# Nanobody substitutions against a Nitrospirota phosphatase domain

The surface covered by the nanobody was mostly helical, with a short strand and an adjoining loop at one edge, and it mixed charged, aromatic and aliphatic side chains. It belonged to the target, a tyrosine specific protein phosphatases domain-containing protein from a Nitrospirota bacterium. All structures and binding effects described here were computed, and none was measured.

Target sequence: MHPINEFLAVGNAQDAAKPAQFITVVLNVAAENEVAPPAGRAYTWIPFKEFAEADPVQLDEAVEWLEQREKGNRLIVCCRAGMGRSVSVAIAYLCLVKAMLYEEAVKLVSARRPGATPLPNLEATICFVKTLRDKRNGKT

Starting nanobody (VHH) sequence: QVQLVESGGGLVRTGGSLRLSCAASGSTSSIFSWKWYRQAPGLQREWIATIYNDGTANYASSVEGRFTGSRENEETVYLYLNNLEPEDTAVYYCEVILRETLDLYWGQGTQVTVSS

Predicted structure:
Amino acid sequence: MHPINEFLAVGNAQDAAKPAQFITVVLNVAAENEVAPPAGRAYTWIPFKEFAEADPVQLDEAVEWLEQREKGNRLIVCCRAGMGRSVSVAIAYLCLVKAMLYEEAVKLVSARRPGATPLPNLEATICFVKTLRDKRNGKT
Amino acid sequence: QVQLVESGGGLVRTGGSLRLSCAASGSTSSIFSWKWYRQAPGLQREWIATIYNDGTANYASSVEGRFTGSRENEETVYLYLNNLEPEDTAVYYCEVILRETLDLYWGQGTQVTVSS
């Protein structure tokens, strides 16, 4: 696994199945690799397709699920290799929840996860999700 | 241009079951996702399920295995609530998102109360 900051990491399929002891929240985003929920952790599976643009509804789900579980927890987002889908969710989380500029979020994640390859068109997808979140909160 | 009506809530005992429905009217051909949320008193609104146009669904882990979402047609989705617990007590909301505008619509909510 690769820590991104003090509360968020990215990982591969093995990290979803057998997370490190200090990980308390596991989000699996690999559509091809549903695993049994790891004991003693909050777990969900939101299946992203590999190599494709993230579905903005699924990205919204993923960010919302993590946000409600951040306080007091160590989070990991996992896909097959920990390079594409998981890093894309991590970038989105930093932008949407932590108000980080997209370029800064990409730089941080790429520095902490060498070989990070955000999904196609990720910045535009994050903007769609920001619009959804603003409308949900009564902003226009 | 979309109106949503949730229904099917009520009072049930622990272990009971309910079927919630969300019926959309108006310009429904633009809907590309259906979400279920719930909100208990004093808590933030919680995502619990998404039902996609192809009829597949995703669930929050807190309800997976107990709740089942299904799409009846282009205008109606269901949420089957099984093995209900007092912690499931909340107002349940349906949300739709339109494809082209990203407009977001909520219904009025339906109350689910689970007694011990």
């Amino acid at each position: 696994m690769h820590p991104i900051n003090e509360f968020l990491a990215v990982g591969n399929a093995q990290d979803a199945a057998k997370p490190a002891q200090f990980i308390t929240v596991v989000l699996n985003v690999a559509a091809e690799n549903e695993v049994a929920p790891p004991a003693g952790r909050a777990y969900t599976w939101i299946p992203f397709k590999e190599f494709a643009e993230a579905d903005p509804v699924q990205l919204d789900e993923a960010v919302e699920w993590l946000e409600q579980r951040e306080k007091g927890n160590r989070l990991i987002v996992c896909c097959r290799a920990g390079m594409g889908r998981s890093v894309s969710v991590a970038i989105a989380y930093l932008c949407l929840v932590k108000a980080m500029l997209y370029e800064e979020a990409v730089k941080l994640v790429s520095a902490r996860r060498p070989g990070a390859t955000p999904l196609p068109n990720l910045e535009a997808t994050i903007c769609f999700v920001k619009t959804l979140r603003d409308k949900r909160n009564g902003k226009t | 241009q979309v109106q949503l009506v949730e229904s099917g809530g009520g009072l049930v005992r622990t272990g009971g079951s309910l079927r919630l429905s969300c019926a959309a009217s108006g310009s429904t051909s633009s809907i590309f996702s259906w979400k279920w949320y719930r909100q208990a008193p004093g808590l933030q609104r919680e995502w619990i399920a998404t039902i996609y146009n192809d009829g597949t669904a995703n669930y929050a882990s807190s309800v997976e295995g107990r709740f089942t979402g299904s799409r009846e047609n282009e205008e109606t989705v269901y949420l089957y609530l099984n093995n209900l617990e007092p912690e499931d007590t909340a107002v349940y909301y349906c949300e739709v998102i339109l494809r082209e505008t990203l407009d977001l619509y909520w219904g009025q909510g339906t109350q689910v109360t689970v007694s011990s």

Residues were numbered sequentially along each chain, not by an antibody scheme. Each mutant was built on and compared with the best design so far, called the reference. The first reference was the starting nanobody, which could not be placed on the target with confidence.

## 1. Asn58 to Arg and Asp103 to Pro

Engineered into the reference, Asn58 to Arg in CDR2 and Asp103 to Pro in CDR3 loosened predicted binding. Neither design had a dependable pose, so contacts could not explain the loss, and the effects of the two substitutions could not be separated. Both were dropped.

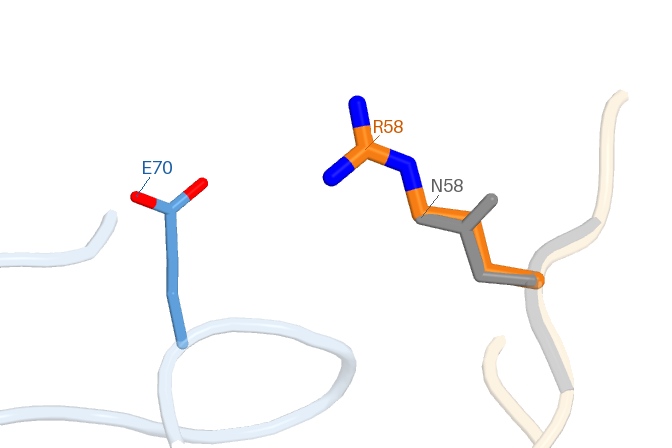
Asn58 to Arg near target Glu70, with the old binder laid onto the new pose, the old side chain in gray, the new one in orange and target residues in blue. These views use one predicted model apiece and draw its polar contacts as dashes; the text goes by what most predictions agree on, which may be fewer bonds.

## 2. Thr56 to Arg

Binding was evaluated for Thr56 to Arg in CDR2, which was predicted to help. The nanobody now took a defined pose, in which Arg56 lay against target Trp45 and hydrogen-bonded to its backbone. Arginine's long stem and polar tip probably reached this strand where threonine was too short. The mutant became the reference.

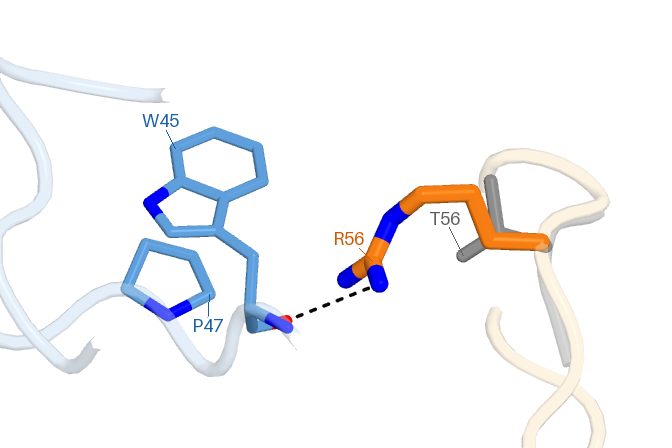
Thr56 to Arg beside target Trp45 and Pro47, with the old binder laid onto the new pose.

## 3. Asn58 to Glu

Asn58 to Glu in CDR2 was flagged as far looser than the reference in the prediction. Asn58 had hydrogen-bonded to target Thr44 and rested against that residue and target Trp65. With glutamate there, the complex could no longer be modelled reliably. A longer, negative side chain may have been a poor match for the acidic helix carrying target Asp60, Glu61 and Glu64. The neutral asparagine was retained.

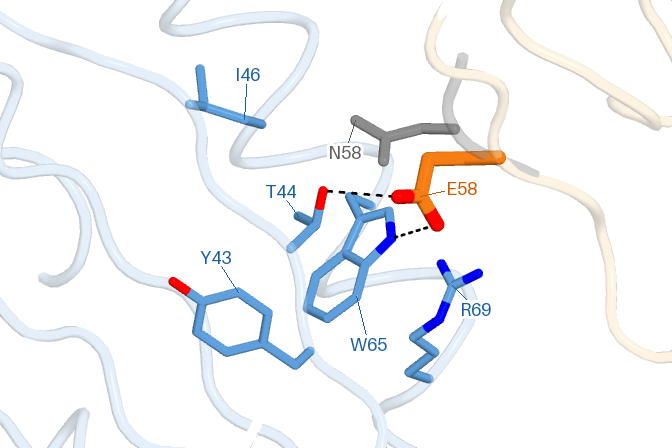
Asn58 to Glu among target Tyr43, Thr44, Ile46, Trp65 and Arg69.

## 4. Ser33 to Thr and Arg56 to His

Ser33 to Thr in CDR1 and Arg56 to His in CDR2 were evaluated together, and the computed call was unfavorable. Ser33 had only grazed target Val57, while Arg56 had engaged target Trp45. The mutant had no well-defined pose. Losing arginine's reach was a plausible cause, but the added methyl group at binder position 33 could also have contributed. Neither substitution was kept.

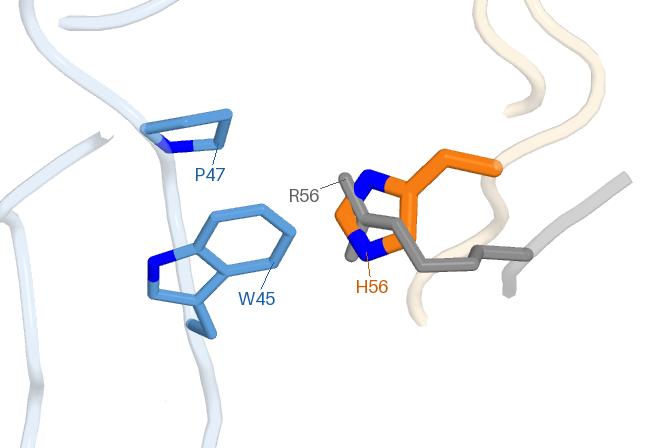
Arg56 to His beside target Trp45 and Pro47.

## 5. Ser33 to Glu and Tyr59 to Asp

The binder with Ser33 to Glu in CDR1 and Tyr59 to Asp in CDR2 was predicted to underperform the reference. In place of serine's light touch on target Val57, Glu33 brought a negative charge close to target Glu61. Asp59 preserved the hydrogen bond to target Arg69, which came from the binder's backbone.

Elsewhere, binder Ser61 gained contacts with target Gln68 and Arg69, and binder Leu104 moved from target Arg136 to Leu132. Repulsion at Glu33 may have outweighed these gains, although removal of the tyrosine ring was not tested separately. The reference stood.

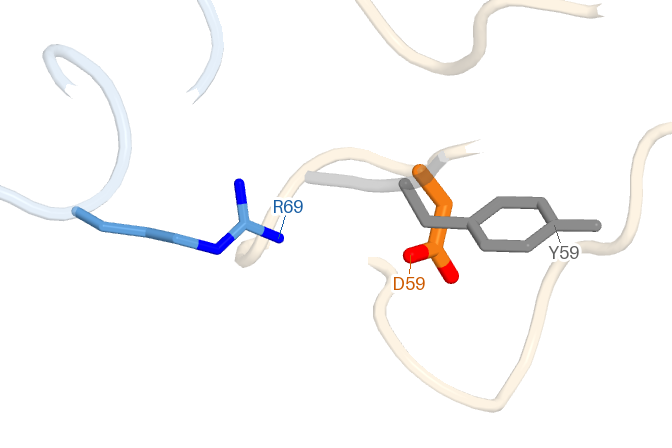
Tyr59 to Asp next to target Arg69.

## 6. Tyr52 to Trp

Introduced into the reference, Tyr52 to Trp in CDR2 tightened predicted binding. Tyrosine had packed against target Glu61 and hydrogen-bonded to it. Tryptophan did the same and also spread over target Val57 and Gln58, suggesting that the larger indole covered this helix better while still offering a hydrogen-bond donor.

Binder Arg56 lost its bond to the target Trp45 backbone but gained packing against target Pro47. Binder Asn58 and Ser61 settled against target Glu61 and Arg69, respectively, and binder Leu104 left target Arg136. Trp52 was carried forward.

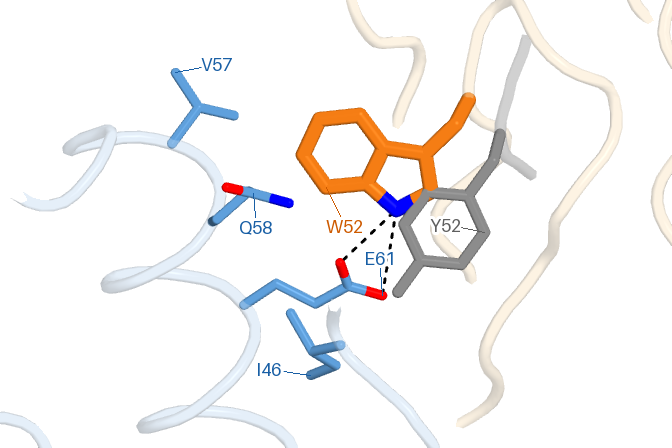
Tyr52 to Trp with target Ile46, Val57, Gln58 and Glu61.

## 7. Glu95 to Gln

Binding was evaluated for Glu95 to Gln in CDR3, which hurt the modelled affinity. Glu95 had formed a salt bridge with target Arg136, whereas glutamine only brushed that residue. Because the two side chains are nearly the same size, the result pointed to the charge as the useful feature.

Contacts with target Glu61 also changed: it gained a salt bridge with binder Lys35 and a hydrogen bond with binder Thr50, but lost its hydrogen bonds with binder Trp52 and Asn58. Glu95 stayed.

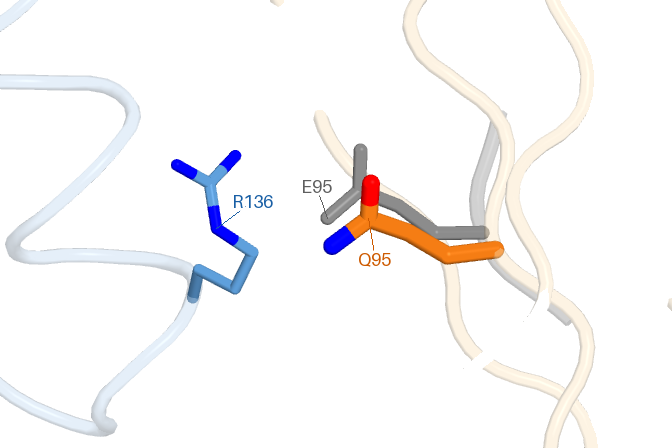
Glu95 to Gln next to target Arg136.

## 8. Ser33 to Thr and Arg56 to His, with Trp52 present

Ser33 to Thr and Arg56 to His were evaluated on the reference containing Trp52, and the predicted effect was unfavorable. This time the pose was defined. Thr33 pressed against target Val57 more fully than serine had, and His56 contacted target Trp45 and bonded to its backbone, though it missed target Pro47.

These reasonable local contacts came with losses elsewhere, including the hydrogen bonds from binder Tyr37 to target Glu64 and from binder Trp52 to target Glu61. Binder Lys35 and Thr50 again engaged target Glu61. Neither substitution could be blamed alone, and both were discarded.

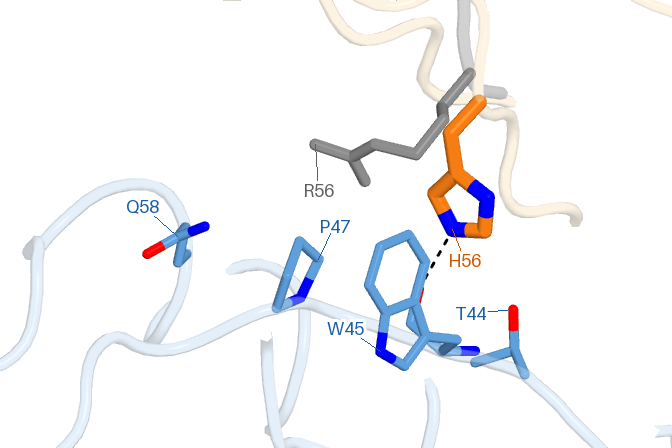
Arg56 to His among target Thr44, Trp45, Pro47 and Gln58.

## 9. Phe32 to Tyr

The binder with Phe32 to Tyr in CDR1 was predicted to outbind the reference. Phenylalanine had rested on target Val57. Tyrosine kept that contact and added packing and a hydrogen bond with target Asp55. A hydroxyl on the ring seemed to suit a spot where a hydrophobic side chain bordered an acidic one.

Farther away, binder Ser61 bonded to the backbone of target Gln68, binder Trp106 replaced Leu104 against target Lys135, and binder Leu102 left target Pro56. This mutant became the reference.

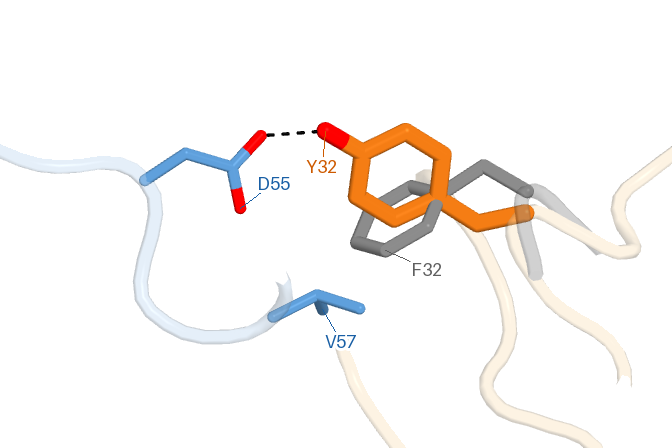
Phe32 to Tyr beside target Asp55 and Val57.

## 10. Arg56 to Met

Built into the reference, Arg56 to Met in CDR2 weakened predicted binding. Arginine had spanned target Trp45 and Pro47, but methionine touched only Trp45. A flexible hydrophobic chain apparently replaced only part of what arginine supplied, whether the missing part was reach or positive charge. Arg56 was retained.

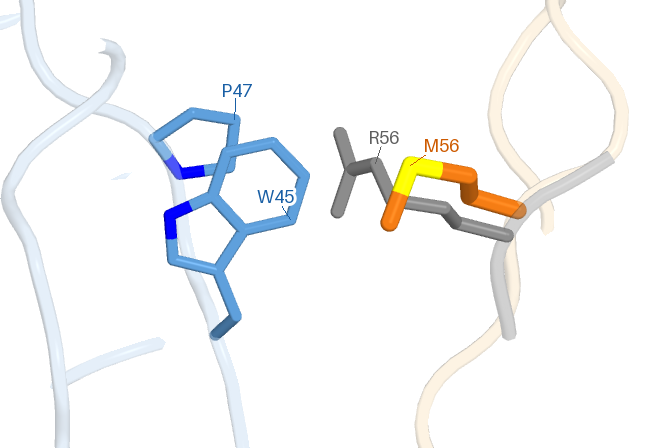
Arg56 to Met beside target Trp45 and Pro47.

## 11. Arg56 to Thr

Binding was computed for Arg56 to Thr, a return to the starting residue, which hurt it greatly. Threonine gave up the packing against target Trp45 and Pro47 and made no lasting contact of its own. Binder Lys35 exchanged its salt bridges with target Asp60 and Glu64 for a bridge with Glu61, and binder Trp52 lost its hydrogen bond to that glutamate.

Together with the milder loss for methionine, this suggested that binder position 56 needed a side chain long enough to reach the strand. The reference was unchanged.

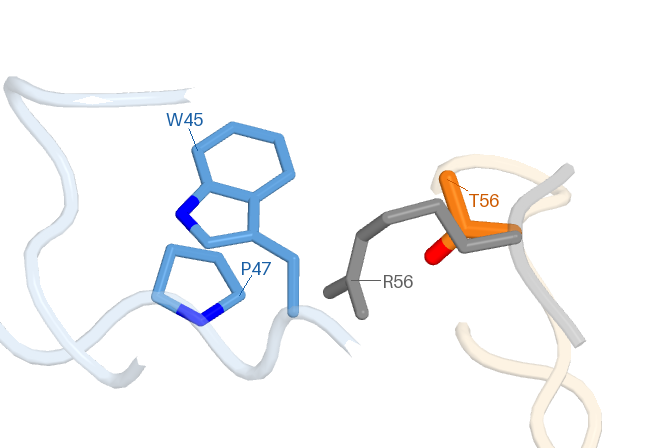
Arg56 to Thr with target Trp45 and Pro47.

## 12. Asp54 to Thr

Asp54 to Thr in CDR2 was evaluated for its effect on binding, and the computed call was favorable. Neither residue touched the target consistently, but binder Arg56 gained a salt bridge with target Glu61. The benefit was therefore probably indirect: removing a negative charge may have eased repulsion from the acidic helix or freed the nearby arginine to pair with it. Thr54 was carried forward.

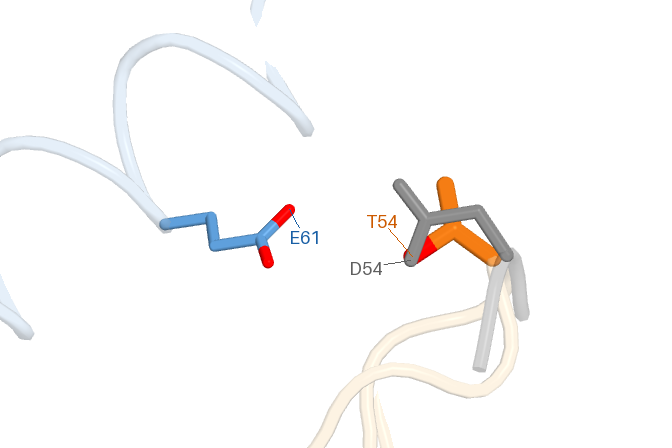
Asp54 to Thr with target Glu61, the old binder laid onto the new pose.

## 13. Ser30 to Asp and Leu102 to Ala

Ser30 to Asp in CDR1 with Leu102 to Ala in CDR3 was flagged as tighter than the reference in the prediction. Binder position 30 had no persistent target contact before or after. Leu102 had leaned on target Phe128, whereas Ala102 sat against target Lys135 and binder Arg99 took up the contact with the phenylalanine. Binder Arg56 and Asn58 gained hydrogen bonds to the backbones of target Trp45 and Glu61, respectively.

The smaller alanine may have let CDR3 settle differently, but its contribution was not separated from that of Asp30. Both substitutions entered the reference.

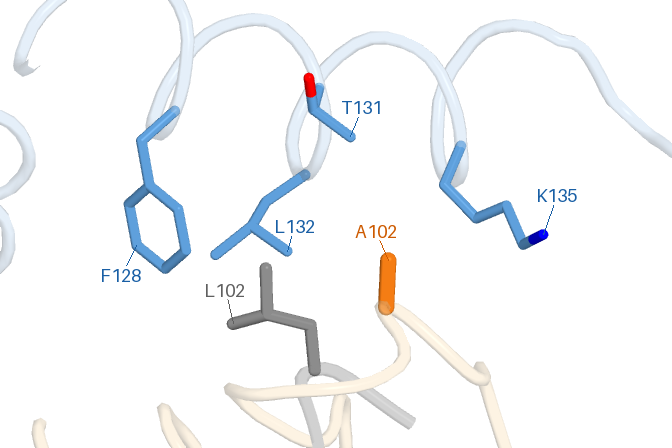
Leu102 to Ala among target Phe128, Thr131, Leu132 and Lys135.

## 14. Ile97 to Leu

The binder with Ile97 to Leu in CDR3 roughly matched the reference in predicted binding. Both isomers lay against target Leu132, so this hydrophobic contact appeared to tolerate either branching pattern. An added contact between binder Leu104 and target Lys135 brought no clear benefit, and Ile97 was kept.

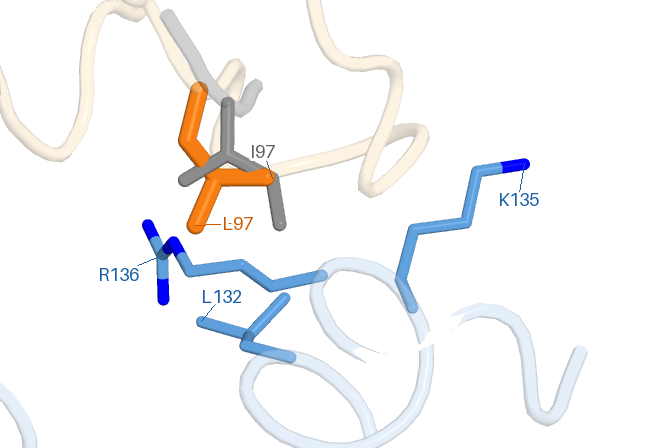
Ile97 to Leu with target Leu132, Lys135 and Arg136.

## 15. Trp52 to Tyr

Engineered into the reference, the CDR2 reversion Trp52 to Tyr sharply loosened predicted binding. By this stage tryptophan covered target Val57, Asp60, Glu61 and Glu64. Tyrosine reached only Glu61, through packing and a hydrogen bond, and the pose shifted.

Binder Tyr32 lost its contacts with target Asp60 and its hydrogen bond to the backbone of target Pro56. New contacts from binder Lys35 to target Asp60 and from binder Tyr37 to target Arg136 evidently did not compensate. The broad indole probably helped set the nanobody's position on the helix, and it was retained.

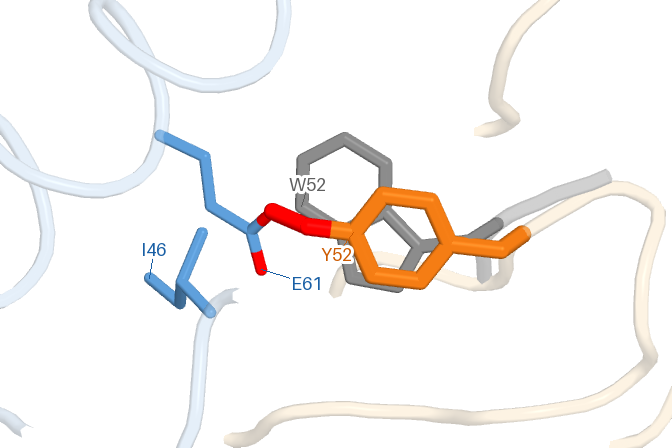
Trp52 to Tyr near target Ile46 and Glu61, with the old binder laid onto the new pose.

## The resulting design

The best design overall was mutant 13, whose predicted binding was far better than that of the start and whose interface was modelled with confidence. It carried Ser30 to Asp, Phe32 to Tyr, Tyr52 to Trp, Asp54 to Thr, Thr56 to Arg and Leu102 to Ala.

Final sequence: QVQLVESGGGLVRTGGSLRLSCAASGSTSDIYSWKWYRQAPGLQREWIATIWNTGRANYASSVEGRFTGSRENEETVYLYLNNLEPEDTAVYYCEVILRETADLYWGQGTQVTVSS

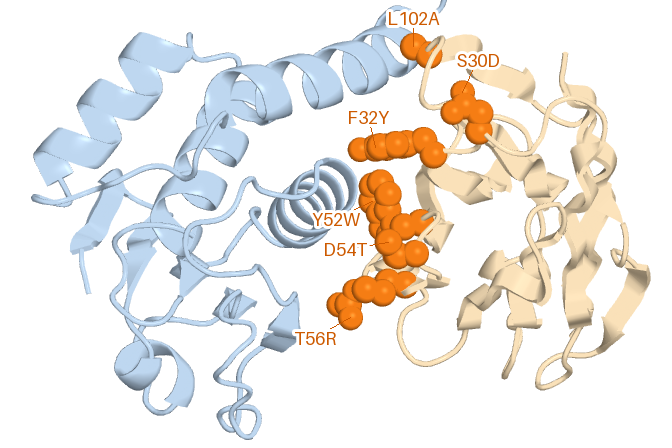
The whole final complex, with the target in pale blue, the binder in pale orange and the side chains that differ from the start as orange spheres.

## What the predictions favored

On the target's acidic helix, the predictions favored broad aromatic side chains with a polar group. Binder Trp52 covered the helix face, while binder Tyr32 packed between target Val57, Phe128 and Leu132 and hydrogen-bonded to target Asp60 and the Pro56 backbone. At binder position 56 they favored a long, positive arginine, which linked the target Trp45 backbone to target Glu61. At position 58 they favored the neutral asparagine, which bonded to target Glu64 and the Glu61 backbone and rested on target Trp65.

On the helix carrying target Arg136, they favored a negative partner at binder position 95 and accepted either isoleucine or leucine at position 97 against target Leu132. Binder Arg99 and Ala102 covered target Phe128 and Lys135, though the alanine was tested only alongside Asp30. Binder Lys35, Trp47 and Thr50 surrounded target Glu64, and the binder's own Glu64 paired with target Arg69, but these positions were never varied.

The predictions argued against shortening binder position 56, shrinking the ring at 52 or neutralizing 95. They also disfavored acidic side chains at binder positions 54 and 58, and possibly 33, around the target's acidic helix. New salt bridges or hydrogen bonds did not by themselves signal a better design, especially when established CDR2 contacts were lost in exchange.